A tryptophan on a loop is the most distinctive residue at this site on the DUF192 domain-containing protein from Nostoc. The site also takes in short strands, other loops and a helix that mixes nonpolar side chains with glutamates. The binder is a helical minibinder of 83 residues.

Target: MALGYAQTRPQDLPVTHILTKGNRTFKLSIASTPEQLEKGLKFRSSLNGDSGMLFNLGGEIYNVPFWMYKVNFPLDIFYLKDNVVTTAVYNAKPCYKNPCPIYKGKVANQVLELATGTANIKVGDRLNIQPLSSAKE

Starting binder: MKMTKAELRERFRIILYLILFQSKGELSKEQKEDILLNFRALGLTDEEVKELIKIAQSEGIISKELKDKVAELAAELAVKNQQ

Modelled complex:
């Protein structure tokens, strides 16, 4: 069935933002629509250590659940309220068969996913996320 | 600081997708409580939220029925918030 094949492809979202943390810079794509948020980094073969995805939740959400279903590499998951880290999940592992672990953040208006172990980010940090001023498209 | 009906509709869909995406029919008590908490904070009544839950369980999260109900409630809330 052709619909099933479309559901197993990674999404291709442009880099629009930069996270700086210490001497590190991370290129961020943004997921914003319900469909983009649900797909996230699923089905992607890899994630560069200087890349990540920012999930824009459209406002504050309580008890925000994220999971690793069909994500092929471990991630660090950071729940953000106004750029401050409220919950951190380190080294969340791939999951290919339900039930998968559910990682809940307290309150967040954004979630940041990075390749595990690439950033020194902890609860309470205020993150510096800025638009990419020279971005094409 | 009032969201438009389009913004509310999208926000309702985001909440439903995030909290319910792992479900295949019957929702857990925890999922129902999380849905109630988030929609109550936006100003929906418990009765309105229970209707969303009922439709999500019977028709599915990616159903025309849920999408239409979300659009209806978002429009009503947008009008209420303008007053």
């Amino acid at each position: 069935m052709a619909l099933g094949y479309a559901q197993t492809r990674p999404q291709d979202l442009p880099v629009t933002h930069i996270l700086t943390k210490g001497n590190r810079t991370f290129k961020l794509s943004i997921a914003s629509t319900p469909e983009q948020l649900e797909k996230g980094l699923k089905f992607r073969s890899s994630l560069n250590g200087d890349s990540g995805m920012l999930f824009n939740l459209g406002g504050e959400i309580y008890n925000v659940p994220f999971w690793m279903y069909k994500v092929n590499f471990p991630l660090d998951i950071f729940y953000l309220k106004d750029n401050v880290v409220t919950t951190a999940v380190y080294n969340a592992k791939p999951c290919y068969k339900n039930p998968c672990p559910i990682y809940k953040g307290k309150v967040a208006n954004q979630v940041l996913e990075l390749a595990t172990g690439t950033a020194n980010i902890k609860v309470g940090d205020r993150l510096n996320i800025q638009p990419l001023s020279s971005a094409k498209e | 600081m009032k969201m438009t009906k389009a913004e509310l509709r999208e926000r309702f869909r985001i909440i439903l997708y995030l909290i319910l995406f792992q479900s295949k029919g019957e929702l857990s008590k925890e999922q129902k409580e999380d849905i109630l908490l988030n929609f109550r904070a936006l100003g929906l009544t418990d009765e309105e939220v229970k209707e969303l839950i009922k439709i999500a369980q019977s028709e599915g999260i990616i159903s025309k029925e849920l999408k239409d109900k979300v659009a209806e409630l978002a429009a009503e809330l947008a009008v209420k918030n303008q007053q």

Nothing here is measured: the structures are computed, and every effect on binding is judged from a prediction of the interface. Each round makes one swap in the working design, the best binder so far, and compares the two.

The binder's Glu30, on helix 2, forms a salt bridge with the target's Lys104. What happens when E30K reverses its charge?

Result: Predicted binding is weaker. Lys30 puts a positive charge beside Lys104, probably turning attraction into repulsion. Glu30 stays.

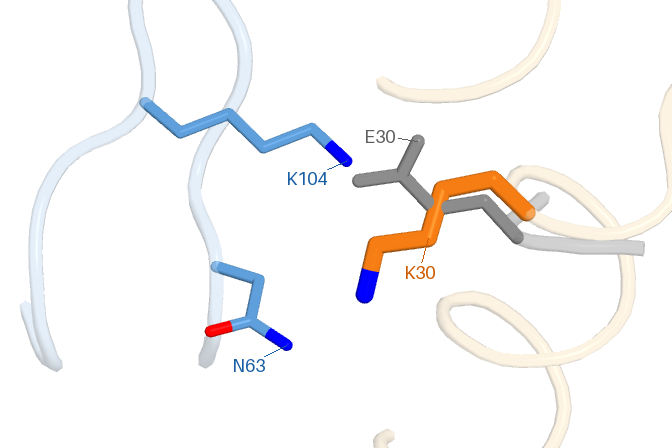
E30K near the target's Asn63 and Lys104, with the old side chain gray, the new one orange and target residues blue. Dashes in these pictures mark polar contacts in a single prediction; the text goes by what most predictions agree on, which may be fewer bonds.

On helix 1, the binder's Ile14 nestles against the target's Pro34, Leu37 and Leu57. How does the larger ring of I14F fare?

Result: Computed binding goes down. Phe14 reaches Leu37 and Ile61 but leaves Pro34 and Leu57. The binder's Arg11 gains a backbone hydrogen bond, while its Glu10 and Arg13 lose their hold on the target's helix. The ring seems to fit poorly, and Ile14 remains.

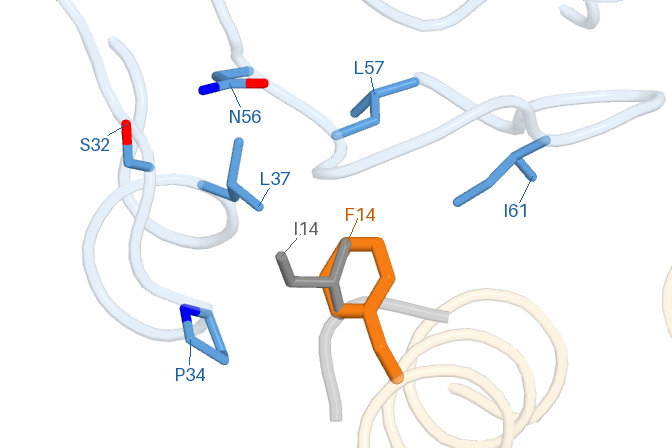
I14F among the target's Pro34, Leu37, Leu57 and Ile61.

The binder's Asn38, on helix 2, touches the target's Ile61 and Tyr62 and hydrogen-bonds to the Tyr62 backbone. What does the nonpolar N38I do?

Result: The modelled interaction gets much weaker, and the binder can no longer be placed reliably. Isoleucine's side chain cannot make that hydrogen bond, which may be an anchor. Asn38 is kept.

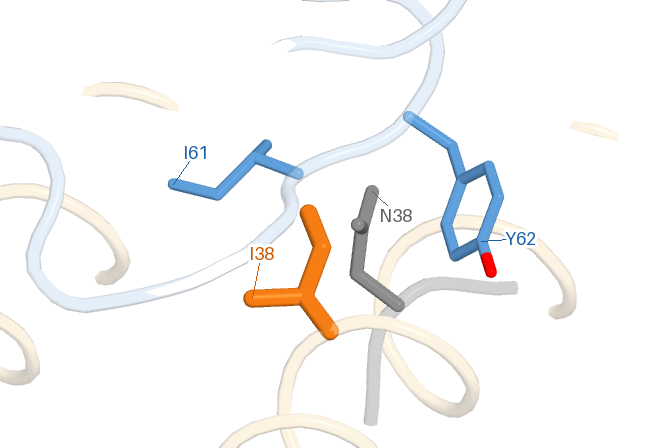
N38I laid onto the earlier pose, beside the target's Ile61 and Tyr62.

Glu10, on the binder's helix 1, rests against the target's Pro34. What comes of placing an aromatic ring there with E10Y?

Result: The swap is predicted to diminish binding and is dropped. Tyr10 still touches Pro34 and adds a hydrogen bond to the target's Ser32 backbone, but the binder's Ile14 loses the target's Leu57. The new bond may come at the cost of neighboring packing.

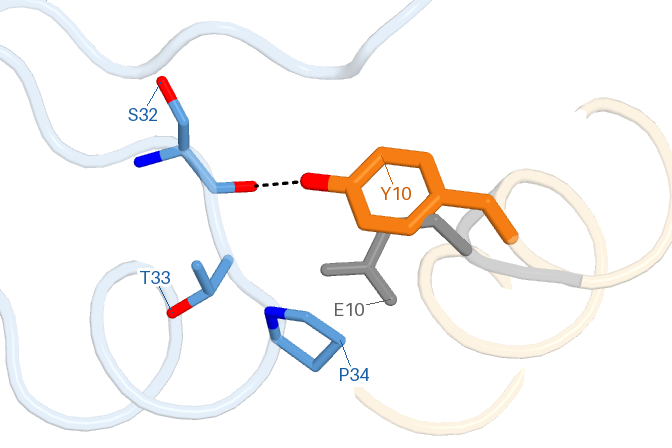
E10Y with the target's Ser32, Thr33 and Pro34.

Val49, on the binder's helix 3, has no lasting contact with the target. What does trimming it with V49A do?

Result: Computed binding goes up, and V49A joins the working design. Ala49 makes no lasting contact either, but the binder's Phe21 gains the target's Pro65 and Ile102, and Glu30 settles against Lys104. The smaller side chain may let the binder's helices shift, though the contacts do not show how.

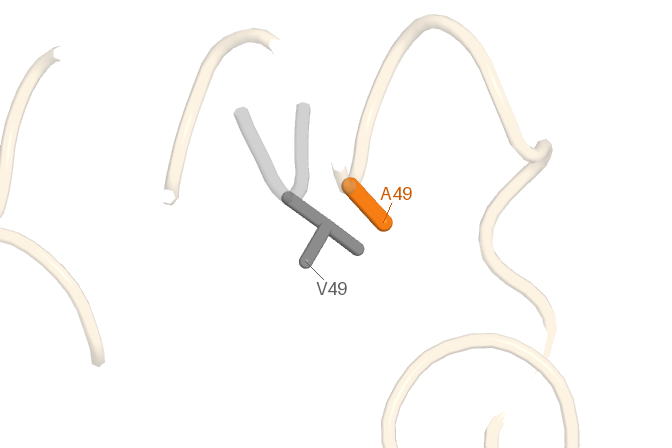
V49A, with no target residue close enough to draw.

The binder's Glu30 now both leans on the target's Lys104 and pairs with its charge. How does the uncharged, flexible side chain of E30M compare?

Result: The modelled interaction gets weaker, so Glu30 stays. Met30 only grazes Lys104, and the binder's Phe21 slips off the target's Pro65. The salt bridge is gone, but that alone need not be the cause, since the nearby loop's packing changes too.

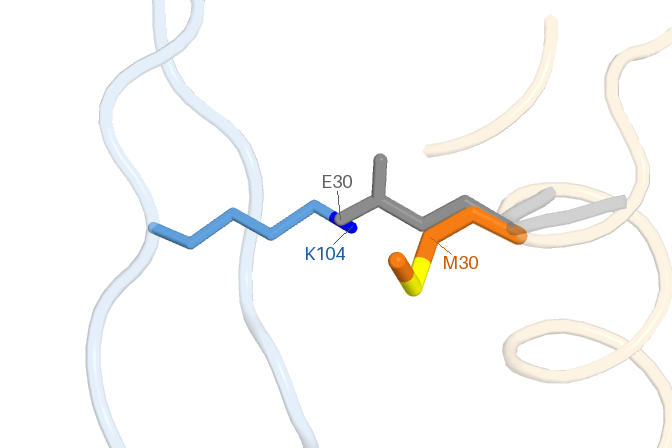
E30M beside the target's Lys104.

Tyr17, on the binder's helix 1, lies against the target's Pro34 and Glu35. What follows when Y17F removes its hydroxyl?

Result: Predicted binding is weaker. Phe17 keeps Pro34 but loses Glu35. A ring with a polar tip likely suits this partly acidic surface better, and Tyr17 is retained.

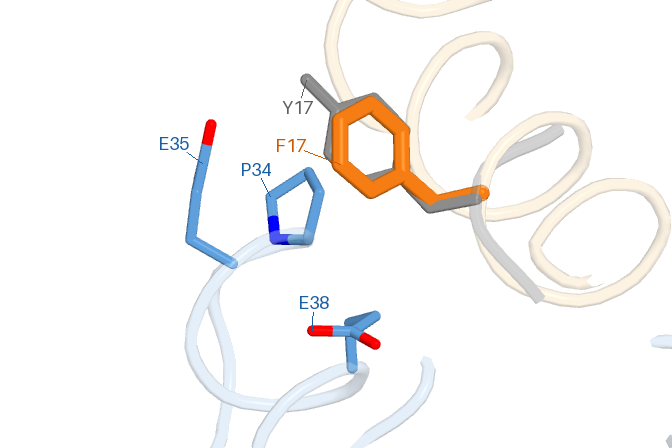
Y17F facing the target's Pro34, Glu35 and Glu38.

Phe21, in the loop after the binder's helix 1, covers the target's Pro65, Trp67 and Ile102. What if F21Y adds a hydroxyl?

Result: Computed binding is about the same. Tyr21 meets the same residues, suggesting that the ring does the work and the hydroxyl is merely tolerated. The working design keeps Phe21.

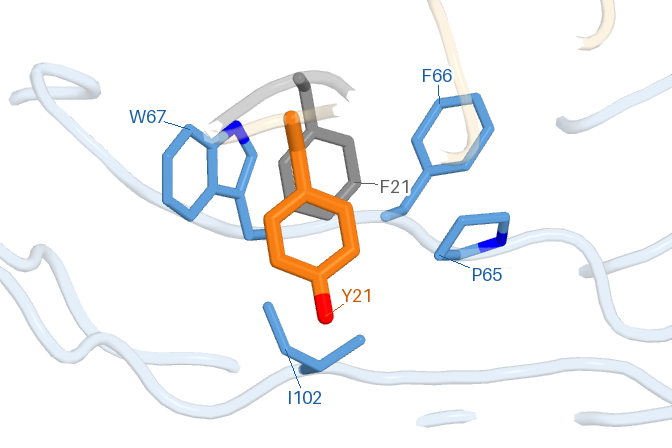
F21Y with the target's Pro65, Phe66, Trp67 and Ile102.

The binder's Ile14 still sits among the target's Pro34, Leu37 and Leu57. What does I14L, a change of shape at equal size, bring?

Result: Computed binding goes down, and the swap is discarded. Leu14 retains only Pro34. As with phenylalanine, the binder's Glu10 and Arg13 lose Pro34, and the salt bridge from Arg13 to the target's Glu35 breaks. This spot appears to select for isoleucine's branching as well as its nonpolar character.

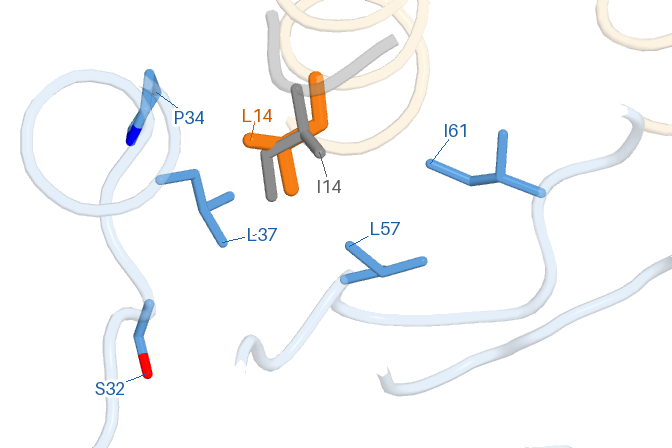
I14L among the target's Pro34, Leu37, Leu57 and Ile61.

The binder's Phe21 lies across the target's Pro65, Trp67 and Ile102. How does the nonaromatic F21L perform?

Result: Predicted binding is far weaker, so Phe21 remains. Leu21 leaves that patch for the target's Glu38. The binder's Leu18 picks up Pro65, but Glu30 sits less snugly against Lys104. With the loop arranged this way, a broad ring seems necessary to cover the patch.

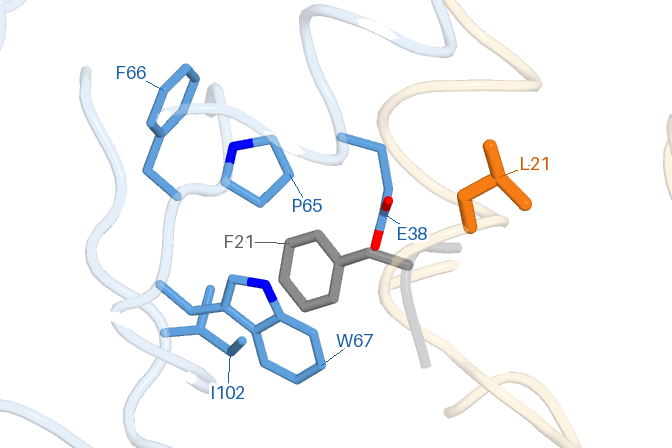
F21L near the target's Glu38, Pro65, Trp67 and Ile102.

The binder's Glu30 still has its salt bridge to the target's Lys104. What is the effect of a rigid proline, E30P?

Result: The modelled interaction is essentially unchanged, and Glu30 stays. Pro30 hardly reaches Lys104, so the salt bridge appears dispensable. Proline often suits the first turn of a helix, which may offset the loss, but the contacts leave its advantage over methionine unexplained.

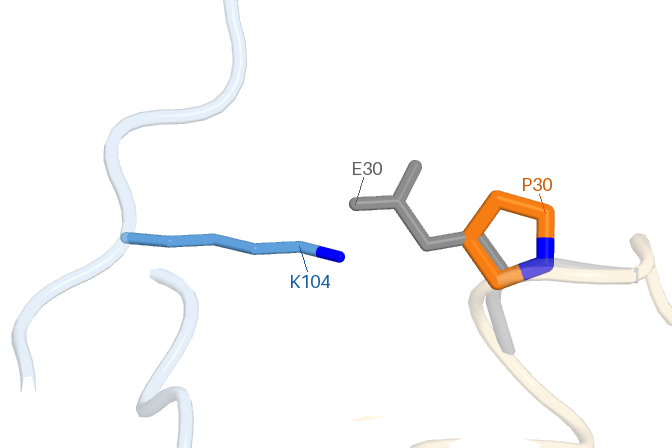
E30P beside the target's Lys104.

Leu20, in the binder's loop, makes no persistent contact with the target. What happens when L20P constrains the backbone there?

Result: The swap is predicted to boost binding and is carried forward with V49A. Pro20 takes over the target's Pro65, Trp67 and Ile102, while the binder's Ile19 leaves Pro65 and Phe21 withdraws from Pro65 and Trp67. The binder's Tyr17, Leu18 and Gln22 gain the target's Glu38, Phe66 and Pro99, respectively. Proline stacks well against aromatic rings, and here it probably also holds the loop in a better-fitting shape.

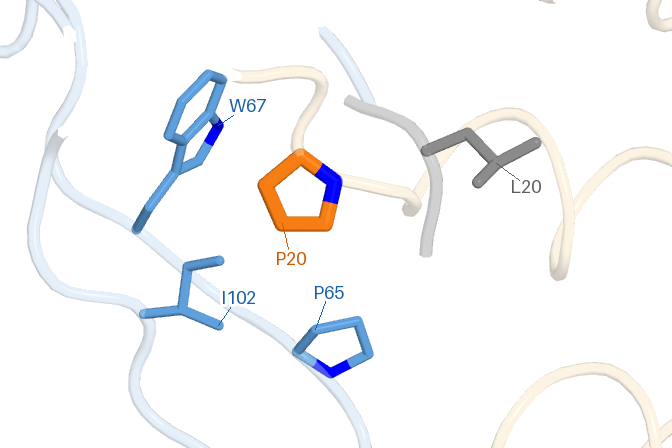
L20P with the target's Pro65, Trp67 and Ile102, the old binder laid onto the new pose.

Arg13, on the binder's helix 1, runs along the target's Pro34 and forms a salt bridge with Glu35. How does the short, nonpolar R13V fare?

Result: Computed binding goes down sharply. Val13 touches Pro34 but cannot pair with Glu35. The binder's Ile14 also loses the target's Pro34 and Leu57, and Leu18 loses Phe66. Arginine's reach and charge likely help seat the whole helix, and it is kept.

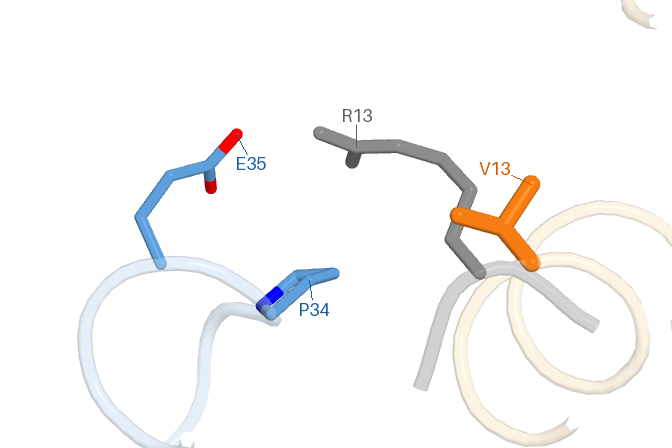
R13V facing the target's Pro34 and Glu35.

Lys64, on the binder's helix 4, just brushes the target's Glu35. What does K64I change?

Result: Predicted binding holds roughly steady. Ile64 has no lasting target contact, and the binder's Lys67 loses its salt bridge to the target's Glu38. These peripheral charges seem to contribute little. Lys64 stays.

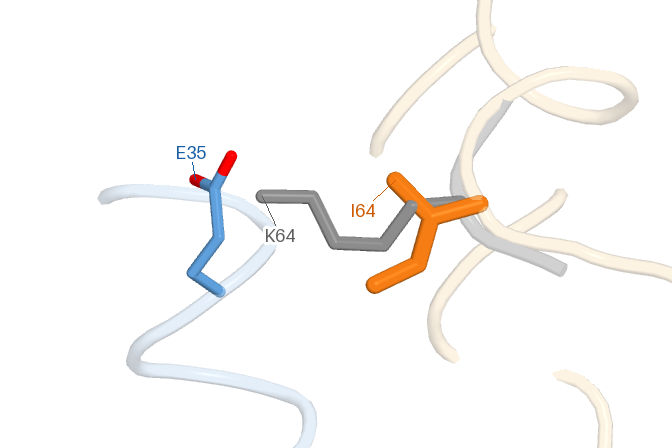
K64I near the target's Glu35.

The binder's Arg13 spans the target's Pro34 and Glu35. What if R13W supplies a large aromatic surface there?

Result: The modelled interaction gets much weaker, and Arg13 remains. Trp13 scarcely meets Pro34 and makes no salt bridge. The binder's Ile19 and Phe21 regain some contact, but Ile14, Ile15 and Tyr17 lose the target's Leu57, Ile61 and Glu35, respectively. Small and large uncharged replacements both unsettle helix 1, which points to the charge pair.

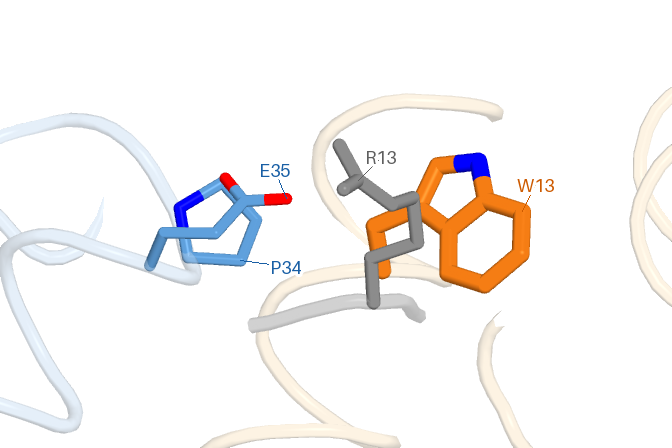
R13W facing the target's Pro34 and Glu35.

With Pro20 in place, the binder's Phe21 only skims the target's Trp67 and Asn98. What does the acidic F21E do?

Result: Computed binding barely moves, and Phe21 is kept. Glu21 skims the same residues, and the binder's Leu18 gains the target's Leu37. Losing the ring was costly earlier, but Pro20 now appears to do its job. A position's needs can change with its neighbors.

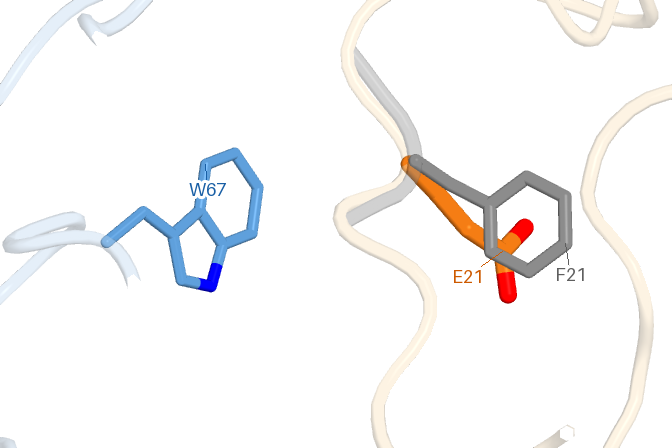
F21E beside the target's Trp67.

Leu18, on the binder's helix 1, contacts the target's Phe66. How does the longer side chain of L18M compare?

Result: Predicted binding is much the same, so Leu18 stays. Met18 keeps Phe66 and adds the target's Leu37 and Leu57, and the binder's Lys64 moves against Glu35. However, the binder's Ile14 gives up Leu57, so the packing may simply be redistributed.

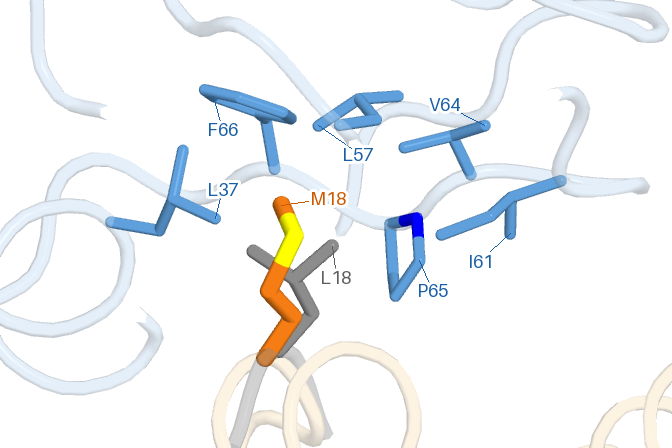
L18M among the target's Leu37, Leu57 and Phe66.

The binder's Pro20 sits against the target's Pro65, Trp67 and Ile102. What comes of the small, polar threonine in P20T?

Result: The swap is predicted to diminish binding greatly, and Pro20 is retained. Thr20 holds no steady contact. The binder's Ile19 returns to Pro65, while Tyr17 loses the target's Glu35 and Glu38 and Leu18 loses Phe66. Neither leucine nor threonine engages the patch from here, suggesting that proline's ring and fixed backbone are what count.

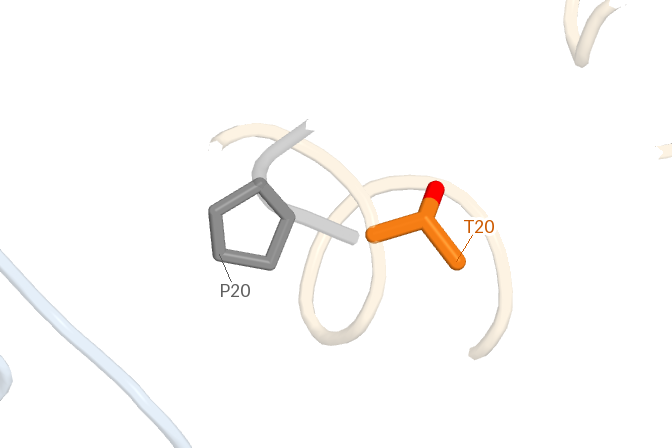
P20T with the old binder laid onto the new pose and no target residue close enough to draw.

The binder's Tyr17 now reaches the target's Pro34, Glu35 and Glu38. What happens with the short, acidic Y17D?

Result: The modelled interaction gets weaker, and Tyr17 stays. Asp17 makes only glancing contact with Pro34. The binder's Phe21 returns to the Trp67 patch, but Arg13 and Ile14 lose Pro34, and the salt bridge to Glu35 breaks. Aspartate probably lacks the reach and is repelled by the glutamates.

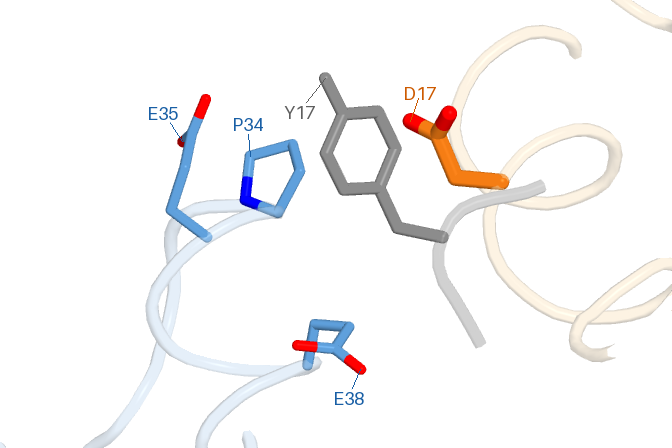
Y17D facing the target's Pro34, Glu35 and Glu38.

The best design overall carries V49A and L20P. Its predicted binding is stronger than the starting binder's, and its interface is modelled with confidence.

Final binder: MKMTKAELRERFRIILYLIPFQSKGELSKEQKEDILLNFRALGLTDEEAKELIKIAQSEGIISKELKDKVAELAAELAVKNQQ

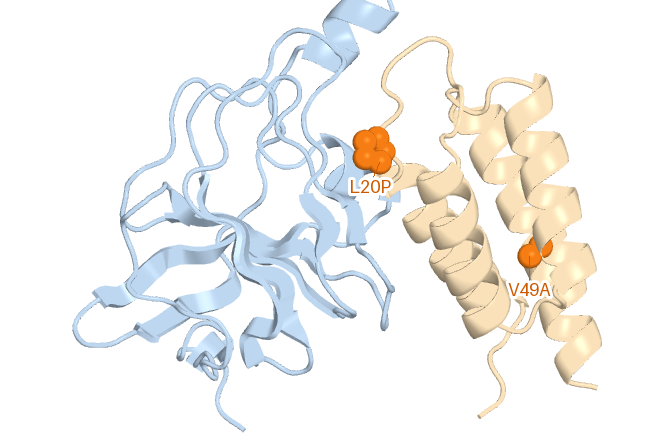
The final complex, with the target pale blue, the binder pale orange and the changed side chains as orange spheres.

Along the target's helix, the predictions favor a binder with a long, positive Arg13 for Glu35, a branched Ile14 for Pro34, Leu37 and Leu57, and a Tyr17 whose ring and hydroxyl suit Pro34 and the glutamates. Leucine or methionine at binder position 18 serves the target's Phe66. The target's Pro65, Trp67 and Ile102 patch is best covered by Pro20, and without it, position 21 appears to need an aromatic ring. On the binder's helix 2, the predictions favor Asn38, which hydrogen-bonds to the target's Tyr62 backbone. Away from the interface, they prefer the small Ala49.

They argue against uncharged replacements for the binder's Arg13, leucine or phenylalanine at 14, phenylalanine or aspartate at 17, threonine at 20, isoleucine at 38 and tyrosine at 10. Opposite the target's Lys104, position 30 accepts glutamate or proline, while lysine and methionine lower computed binding. Above all, the predictions favor side chains that fit without dislodging their neighbors.